The target is an exonuclease from Thermoprotei, possibly a single domain of it.

Target sequence: MLAVLVHNISSAQRLIEIAKFIFNYTSQSKVQTLILSRTTGSAAQSGIPEISKLAYRHNRSVLIVNEIEEAIELVKPDKVFIAATSIKPSIKVDEIVSFIKKHRVLLVFPGSEEAFSKHDLTLGLPFSIEGINEKIGVVPYISIILHEIVKQLN

Starting minibinder: SMEELQKEHQKEAKKLEKLYKKASSSEYLYASLNPPAFEMFDEDSLKLIIKKMKKSIKKLEKEQ

Co-folded model of the target and the binder:
């Protein structure tokens, strides 16, 4: 089981693009629920209503929480993996895929370049894909990583 | 029962969606869950989601 969380996003346009990708780009591993934590700015004001409509059209779901811990409490994942490139990865994407096939996994993505506090980074195991980070743009960063995971789940 | 909890969630979600459109912040728990996603949540988690949604509704009603 795979749940996806985007943390600390403030742009409505970026949020809508992420939601379009997730809700249209799914196969056997389908991401049923998009979870958001610490959503601010136009993402909160206009983005959330818009992605809720989009989720309904695609028979998908949206869950908005304040902090990552609240999502952990509600989802009860066996493992939390955090897409963070500022630290050495403790696990590779291939290993994450193996866990998703047998366990409940919460996959946490940054919604901005400096999304995570030090406390946030203690909530799970960091991972990255060599040569890319959120500086290429949050939307392409999330899309590349999620594509690699979903592709291998097939 | 899960059926009763899902119906209660739908009721609260409709009310919260209307209030949330007028909200000035996103510090409130919001959930719009459709049937496949209910498999992600056990009864205790869904009860907690509903409880937090009701709390969010009360707070948003006071702000408006």
């Amino acid at each position: 089981m795979l749940a996806v969380l985007v943390h600390n996003i403030s742009s409505a346009q970026r949020l809508i693009e992420i939601a379009k990708f997730i809700f249209n780009y799914t196969s056997q591993s389908k991401v049923q629920t998009l979870i958001l934590s610490r959503t601010t700015g136009s993402a909160a004001q206009s983005g959330i209503p818009e992605i809720s409509k989009l989720a309904y059209r695609h028979n998908r779901s949206v869950l908005i929480v304040n902090e990552i811990e609240e999502a952990i409490e509600l989802v009860k994942p066996d493992k939390v993996f955090i897409a963070a490139t500022s630290i050495k990865p403790s696990i590779k994407v291939d290993e994450i895929v193996s866990f998703i096939k047998k366990h409940r996994v919460l996959l946490v993505f940054p919604g901005s370049e400096e999304a995570f506090s030090k406390h946030d980074l203690t909530l799970g195991l960091p991972f990255s894909i060599e040569g890319i980070n959120e500086k290429i743009g949050v939307v392409p960063y999330i899309s590349i990583i999620l594509h690699e995971i979903v592709k291998q789940l097939n | 029962s899960m059926e009763e909890l899902q119906k209660e969630h739908q009721k609260e979600a409709k009310k919260l969606e209307k209030l949330y459109k007028k909200a000035s912040s996103s510090e409130y728990l919001y959930a719009s869950l459709n049937p496949p996603a209910f498999e992600m949540f056990d009864e205790d988690s869904l009860k907690l989601i509903i409880k937090k949604m009701k709390k969010s509704i009360k707070k948003l009603e006071k702000e408006q």

All structures and binding effects here are predictions from modelled interfaces, not measurements.

The first variant makes two loop swaps in the binder, S25A and F41H. S25 has no stable partner, while F41 rests against the target's L63, L74 and V75. Due to these swaps, the predicted interaction is undermined. H41 hydrogen-bonds to the backbone of target L74 but gives up the nonpolar packing, and A25 only grazes target Q45. The binder's D42 and S45 also lose packing. A polar ring probably suits this hydrophobic patch less well than phenylalanine, and the starting design remains the current lead.

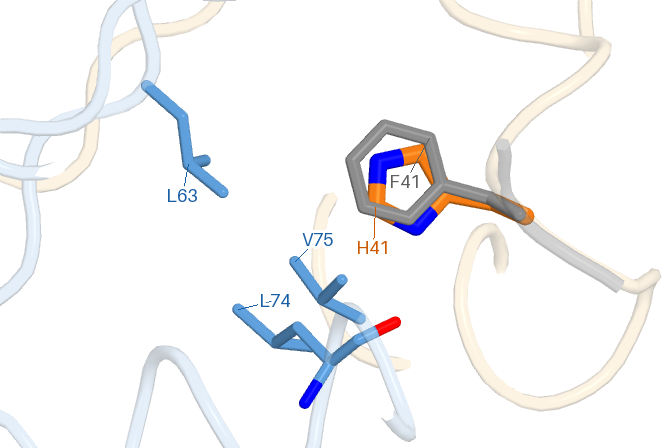
F41H beside target L63, L74 and V75, with the old side chain gray, the new one orange and target residues blue. Here and below, any dashes link polar atoms that lie close in one sampled model; a bond that most other predictions lack is treated as absent in the text.

Next come the loop swaps S24K and L29F. S24 brushes target Q45, and L29 only just reaches target I64, V65, E70 and L74. With both in the binder, the prediction is a better binder than the current lead. F29 settles against the target's L63, V65, E70 and L74, while K24 makes no lasting contact. The larger ring plausibly fills space that leucine leaves open, though neither swap is tested alone. Both are carried forward.

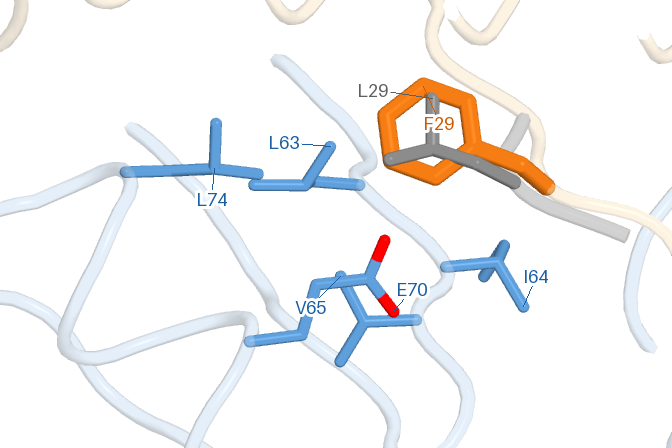
L29F with target L63, I64, V65, E70 and L74.

Y20R and L48Y alter both binder helices. Y20, in the first, lies against target I48 and P49, and L48, in the second, against target E73 and L74. This variant shows much poorer predicted binding. R20 keeps the tyrosine's packing partners. Y48 stays on target L74 but leaves E73 and hydrogen-bonds to E70, while the binder's K52 and F41 lose their packing against target E70 and V75, respectively. The bulkier Y48 may disturb its neighbours, although R20 could share the blame.

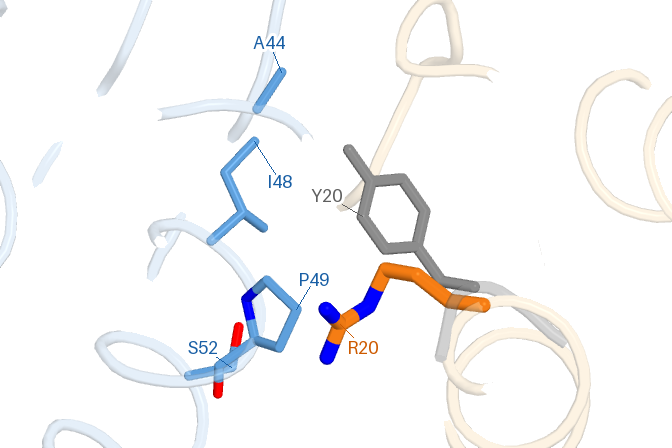
Y20R with target A44, I48, P49 and S52.

F29A removes the ring lying on target L63, V65, E70 and L74, and D44E lengthens a second-helix residue that skims target K76. If both are introduced, binding is expected to stay about the same. A29 retains only a glancing contact with target I64, but E44 forms a salt bridge with target K76, and binder I49 gains packing on target L63. These gains may offset the missing ring. The current lead is kept.

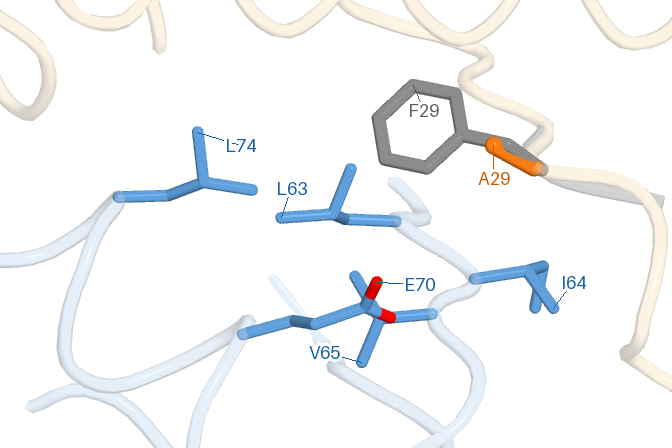
F29A with target L63, I64, V65, E70 and L74.

D42L replaces the loop aspartate that forms a salt bridge with target K76, and L48I reshapes the side chain on target E73 and L74. Due to this pair, the modelled interaction is severely undermined. L42 hardly meets K76, I48 holds only L74, and binder K52 no longer packs against target E70. Losing the charge pair may contribute, as may placing a β-branched residue in the helix.

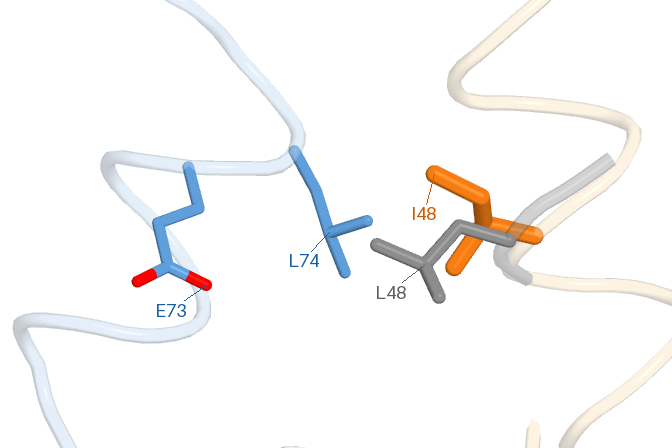
L48I with target E73 and L74.

Y20D and F41L exchange two binder aromatics, the first lying on target I48 and P49, the second on target L63, L74 and V75. The predicted result is a far poorer binder than the current lead. D20 has no steady partner, and L41 keeps only a faint touch on L74. Both nonpolar patches lose cover, which probably explains the size of the drop.

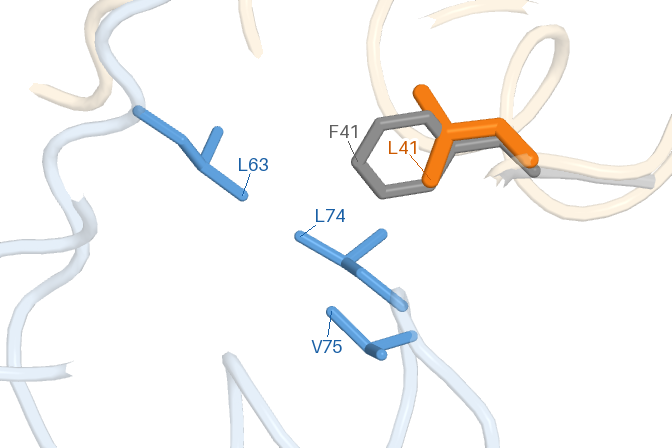
F41L with target L63, L74 and V75.

A31L enlarges a binder strand residue in light contact with target V62 and L63, while D42G removes the side chain paired with target K76. The variant shows much poorer computed binding. L31 gains no firm packing, G42 leaves the interface, and the backbone hydrogen bond between binder Y30 and target I64 disappears. Since the binder's strand pairs edge to edge with a target strand, extra bulk here may pry at that pairing. Glycine may also loosen the loop.

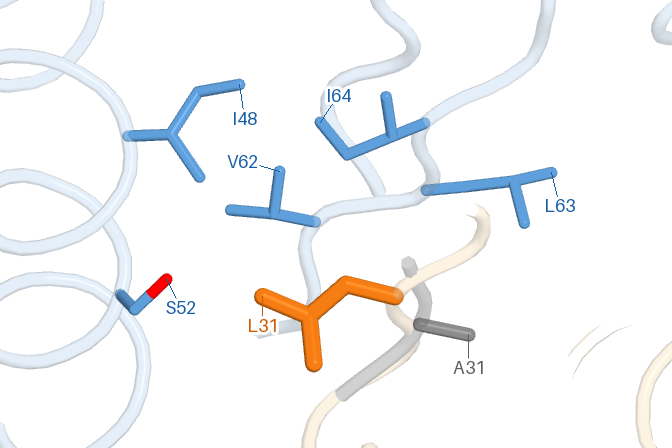
A31L with target I48, S52, V62, L63 and I64.

E27D shortens a loop residue that grazes target T39 and N66, and F29Y adds a hydroxyl to the ring on target L63, V65, E70 and L74. If these enter the binder, binding is predicted to weaken. D27 loses touch with the target, and Y29 keeps L63 and V65 but not E70 or L74. The hydroxyl may be awkward to bury in this largely nonpolar site, shifting the ring.

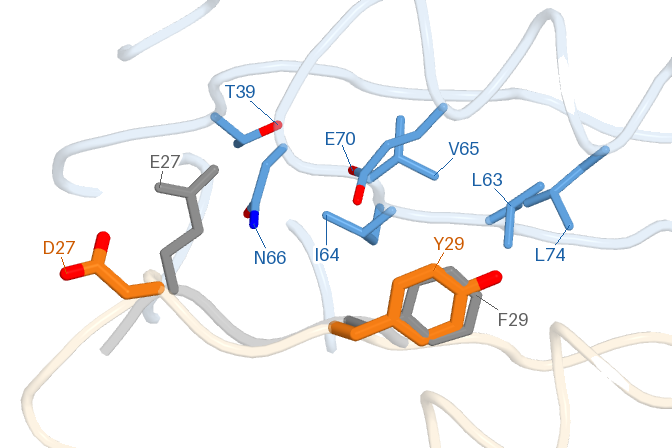
F29Y and E27D with target T39, L63, I64, V65, N66, E70 and L74.

Y30F comes with P35R. On the binder's strand, Y30 lies against target S52 and I64 and hydrogen-bonds to S52, while P35, in the following loop, brushes target N59. With these swaps, the predicted interaction is essentially undisturbed. F30 keeps the packing and the backbone bond to I64, R35 finds no partner, and binder N34 rearranges its hydrogen bonds. The tyrosine hydroxyl therefore looks dispensable. Neither swap is retained.

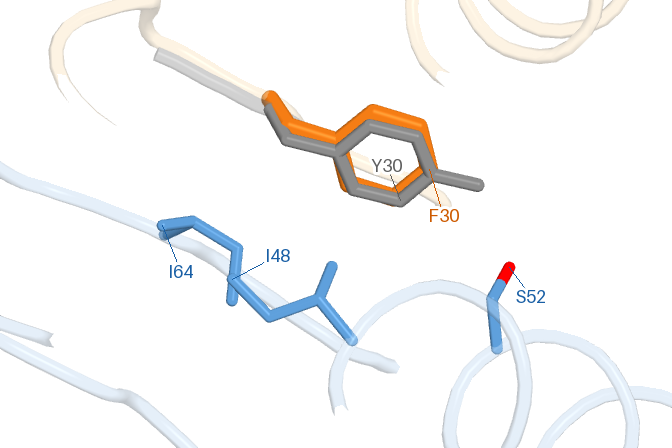
Y30F with target I48, S52 and I64.

S25Y puts a ring on a loop position with no stable contact, and Y30W enlarges the one on target S52 and I64. Together in the binder, they are predicted to make it poorer than the current lead. Y25 reaches target I48, and W30 adds target V62 while losing the hydrogen bond to S52. The contacts do not readily explain this, since packing grows and F30 lacks that bond too without apparent cost.

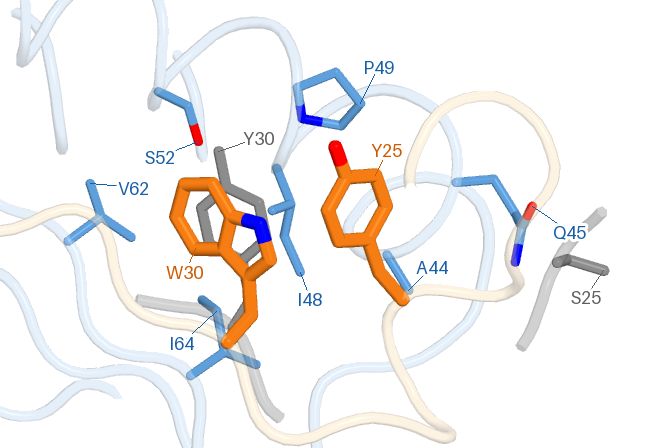
Y30W and S25Y with target A44, Q45, I48, P49, S52, V62 and I64.

M40E and D42T share a binder loop, where M40 nestles against target M1, T33 and V75 and D42 pairs with target K76. This variant shows roughly unchanged predicted binding. E40 lies against target M1 and Q32 and preserves the hydrogen bond from its backbone to target R104, while T42 scarcely reaches K76. Neither the methionine nor this salt bridge seems essential. The current lead stands.

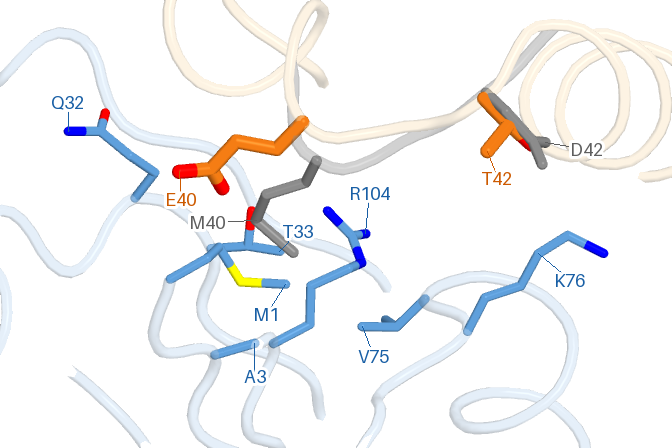
M40E and D42T with target M1, A3, Q32, T33, V75, K76 and R104.

Y30Q and S32A both fall on the binder's strand. Y30 contacts target S52 and I64, and the two residues pair through their backbones with target I64 and V62, respectively. If both swaps are made, binding is predicted to improve. The backbone bonds persist, and Q30 still leans on I64 while releasing S52. No new contact accounts for the gain; a slimmer residue at 30 or a less polar one at 32 may simply sit more easily. This variant becomes the current lead.

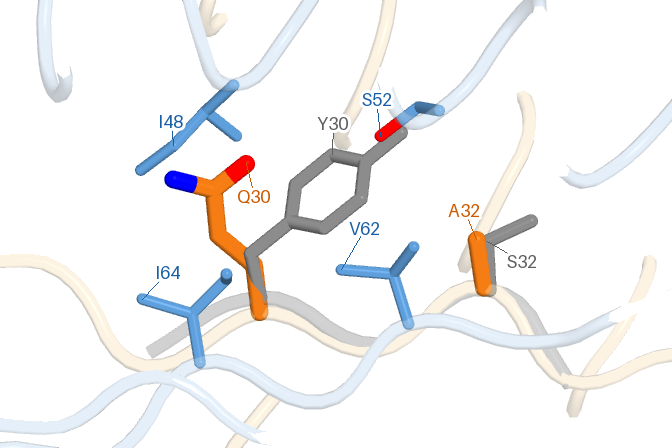
Y30Q and S32A with target I48, S52, V62 and I64.

A13Q changes a first-helix residue with no steady target contact, and S26G a loop residue that skims target T39 and A44. Due to these swaps, the computed interaction is undermined. Q13 remains unengaged, and G26 adds only fleeting contacts with target I48 and N66. The contacts offer little explanation, though glycine may make the loop more costly to order.

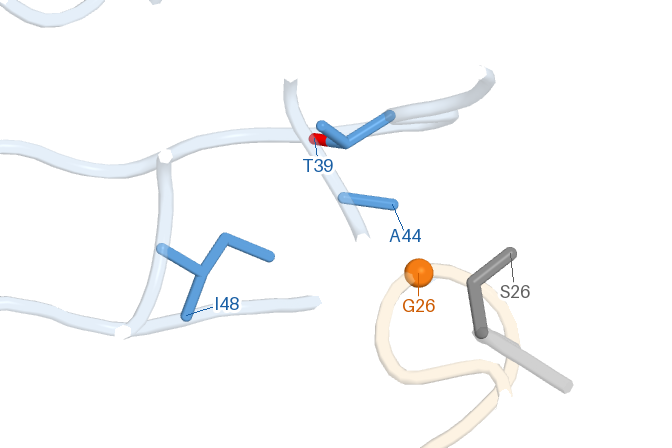
S26G with target T39, A44 and I48.

F29Q puts an amide in place of the ring on target L63, V65, E70 and L74, and L48M changes the helix residue on target E73 and L74. The prediction for this pair: a far poorer binder than the current lead. M48 keeps leucine's partners, but Q29 only brushes target I64, V65 and N66, and the binder shifts on the target. Its A32 loses the backbone bond to target V62, while its A31 gains one to target I64. This suggests that a polar residue at 29 upsets the strand's alignment.

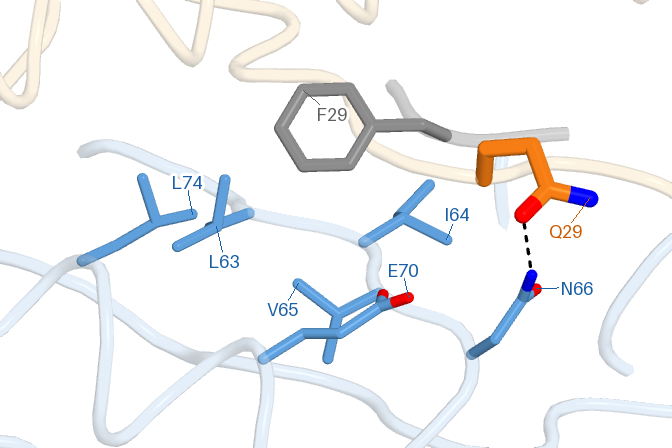
F29Q with target L63, I64, V65, N66, E70 and L74.

N34P and D42S replace polar loop residues. N34 hydrogen-bonds with target R60 and S61, and D42 pairs with target K76. The variant shows about the same modelled binding. P34 trades the hydrogen bonds for packing against target Y56, N59 and R60, perhaps an even exchange. S42 barely reaches K76, again suggesting that the salt bridge is optional. The swaps are not carried forward.

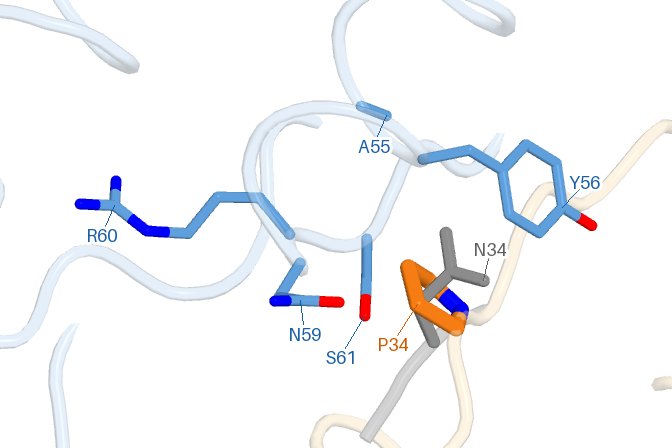
N34P with target A55, Y56, N59, R60 and S61.

A31I changes the strand alanine that lightly meets target V62 and L63, and L33S the loop leucine resting on target S61. If both are introduced, binding is expected to weaken sharply. I31 packs against target I64 and bonds to its backbone, S33 forms a backbone bond with target V62, and the binder's F29, N34 and P36 each lose a contact. In the current lead, positions 30 and 32 pair with those target residues, so the swaps may favor a less suitable strand register.

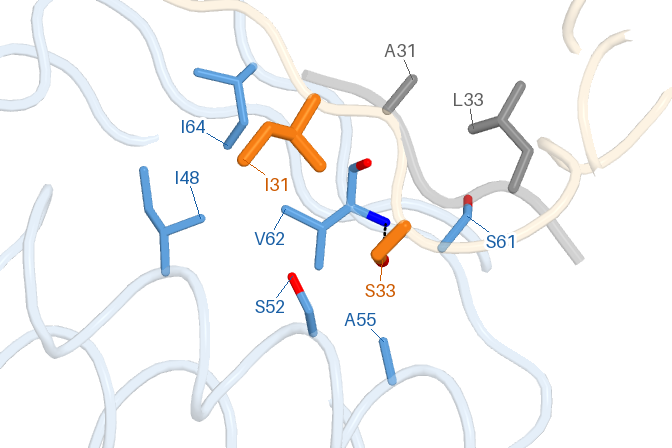
L33S and A31I, with the old binder laid onto the new pose, beside target I48, S52, A55, S61, V62 and I64.

Q30N shortens the strand residue on target I64, and K52G removes a second-helix lysine that lies against target E70 and forms a salt bridge with it. Due to this pair, the predicted interaction is greatly undermined. N30 keeps both the packing and the backbone bond, whereas G52 has no stable contact. The lost charge pair and glycine's low helix propensity are the likelier causes, though N30 cannot be cleared.

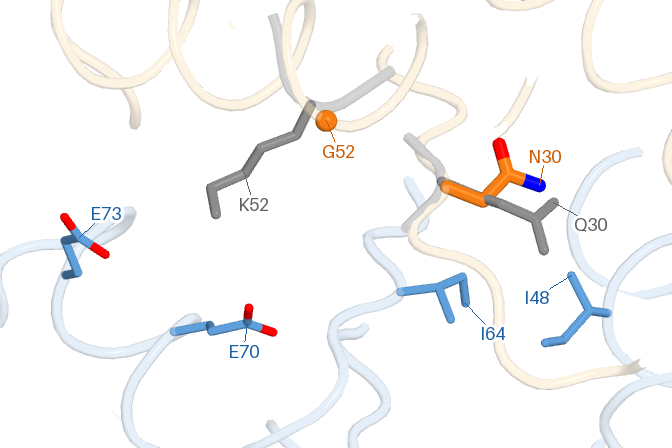
Q30N and K52G with target I48, I64, E70 and E73.

Y20V and F29L make two binder aromatics aliphatic. Y20 covers target I48 and P49 and hydrogen-bonds to the backbone of target A44, while F29 covers target L63, V65, E70 and L74. With both swaps, the design is predicted to be a far poorer binder than the current lead. V20 loses steady contact, and L29 only grazes target I64, V65 and L74. The smaller side chains probably cannot span the distance to either patch.

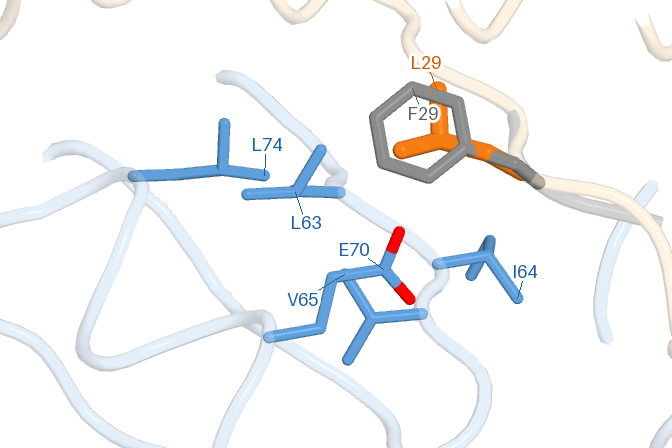
F29L with target L63, I64, V65, E70 and L74.

The best design overall carries S24K, L29F, Y30Q and S32A. It is predicted to bind far better than the start, and its interface is modelled with confidence.

Final sequence: SMEELQKEHQKEAKKLEKLYKKAKSSEYFQAALNPPAFEMFDEDSLKLIIKKMKKSIKKLEKEQ

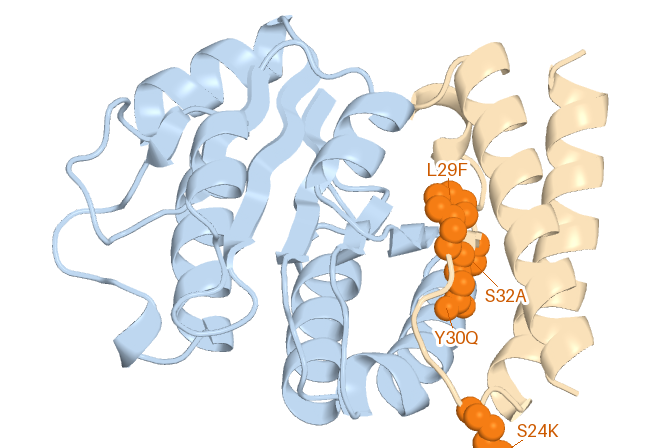
The whole final complex, with the target pale blue, the binder pale orange and side chains that differ from the start as orange spheres.

The predictions favor a binder that pairs a short strand with the target's V62 and I64 and covers the nonpolar surfaces beside it. Binder positions 30 and 32 supply the backbone bonds, and the best combination tried is Q30, A31 and A32, followed by L33. Phenylalanine is favored at 29 and 41, over the target's L63, V65, L74 and V75, and tyrosine at 20, over the target's I48 and P49. On the binder's second helix, S45, L48 and I49 gather around target L74, and K52 offers a positive charge to target E70. Binder loop positions 34, 35, 40 and 42 appear more forgiving, with serine or threonine tolerated at 42.

The predictions disfavor replacing the ring at 20 or 41, glutamine or tyrosine at 29, tryptophan at 30, bulky residues at 31, departures from leucine at 48, and glycine at 26, 42 or 52. Alanine at 29 breaks even in the company of E44, which reaches target K76. Because every variant carries two swaps, each single-position preference is an inference, best supported where contacts and several outcomes agree.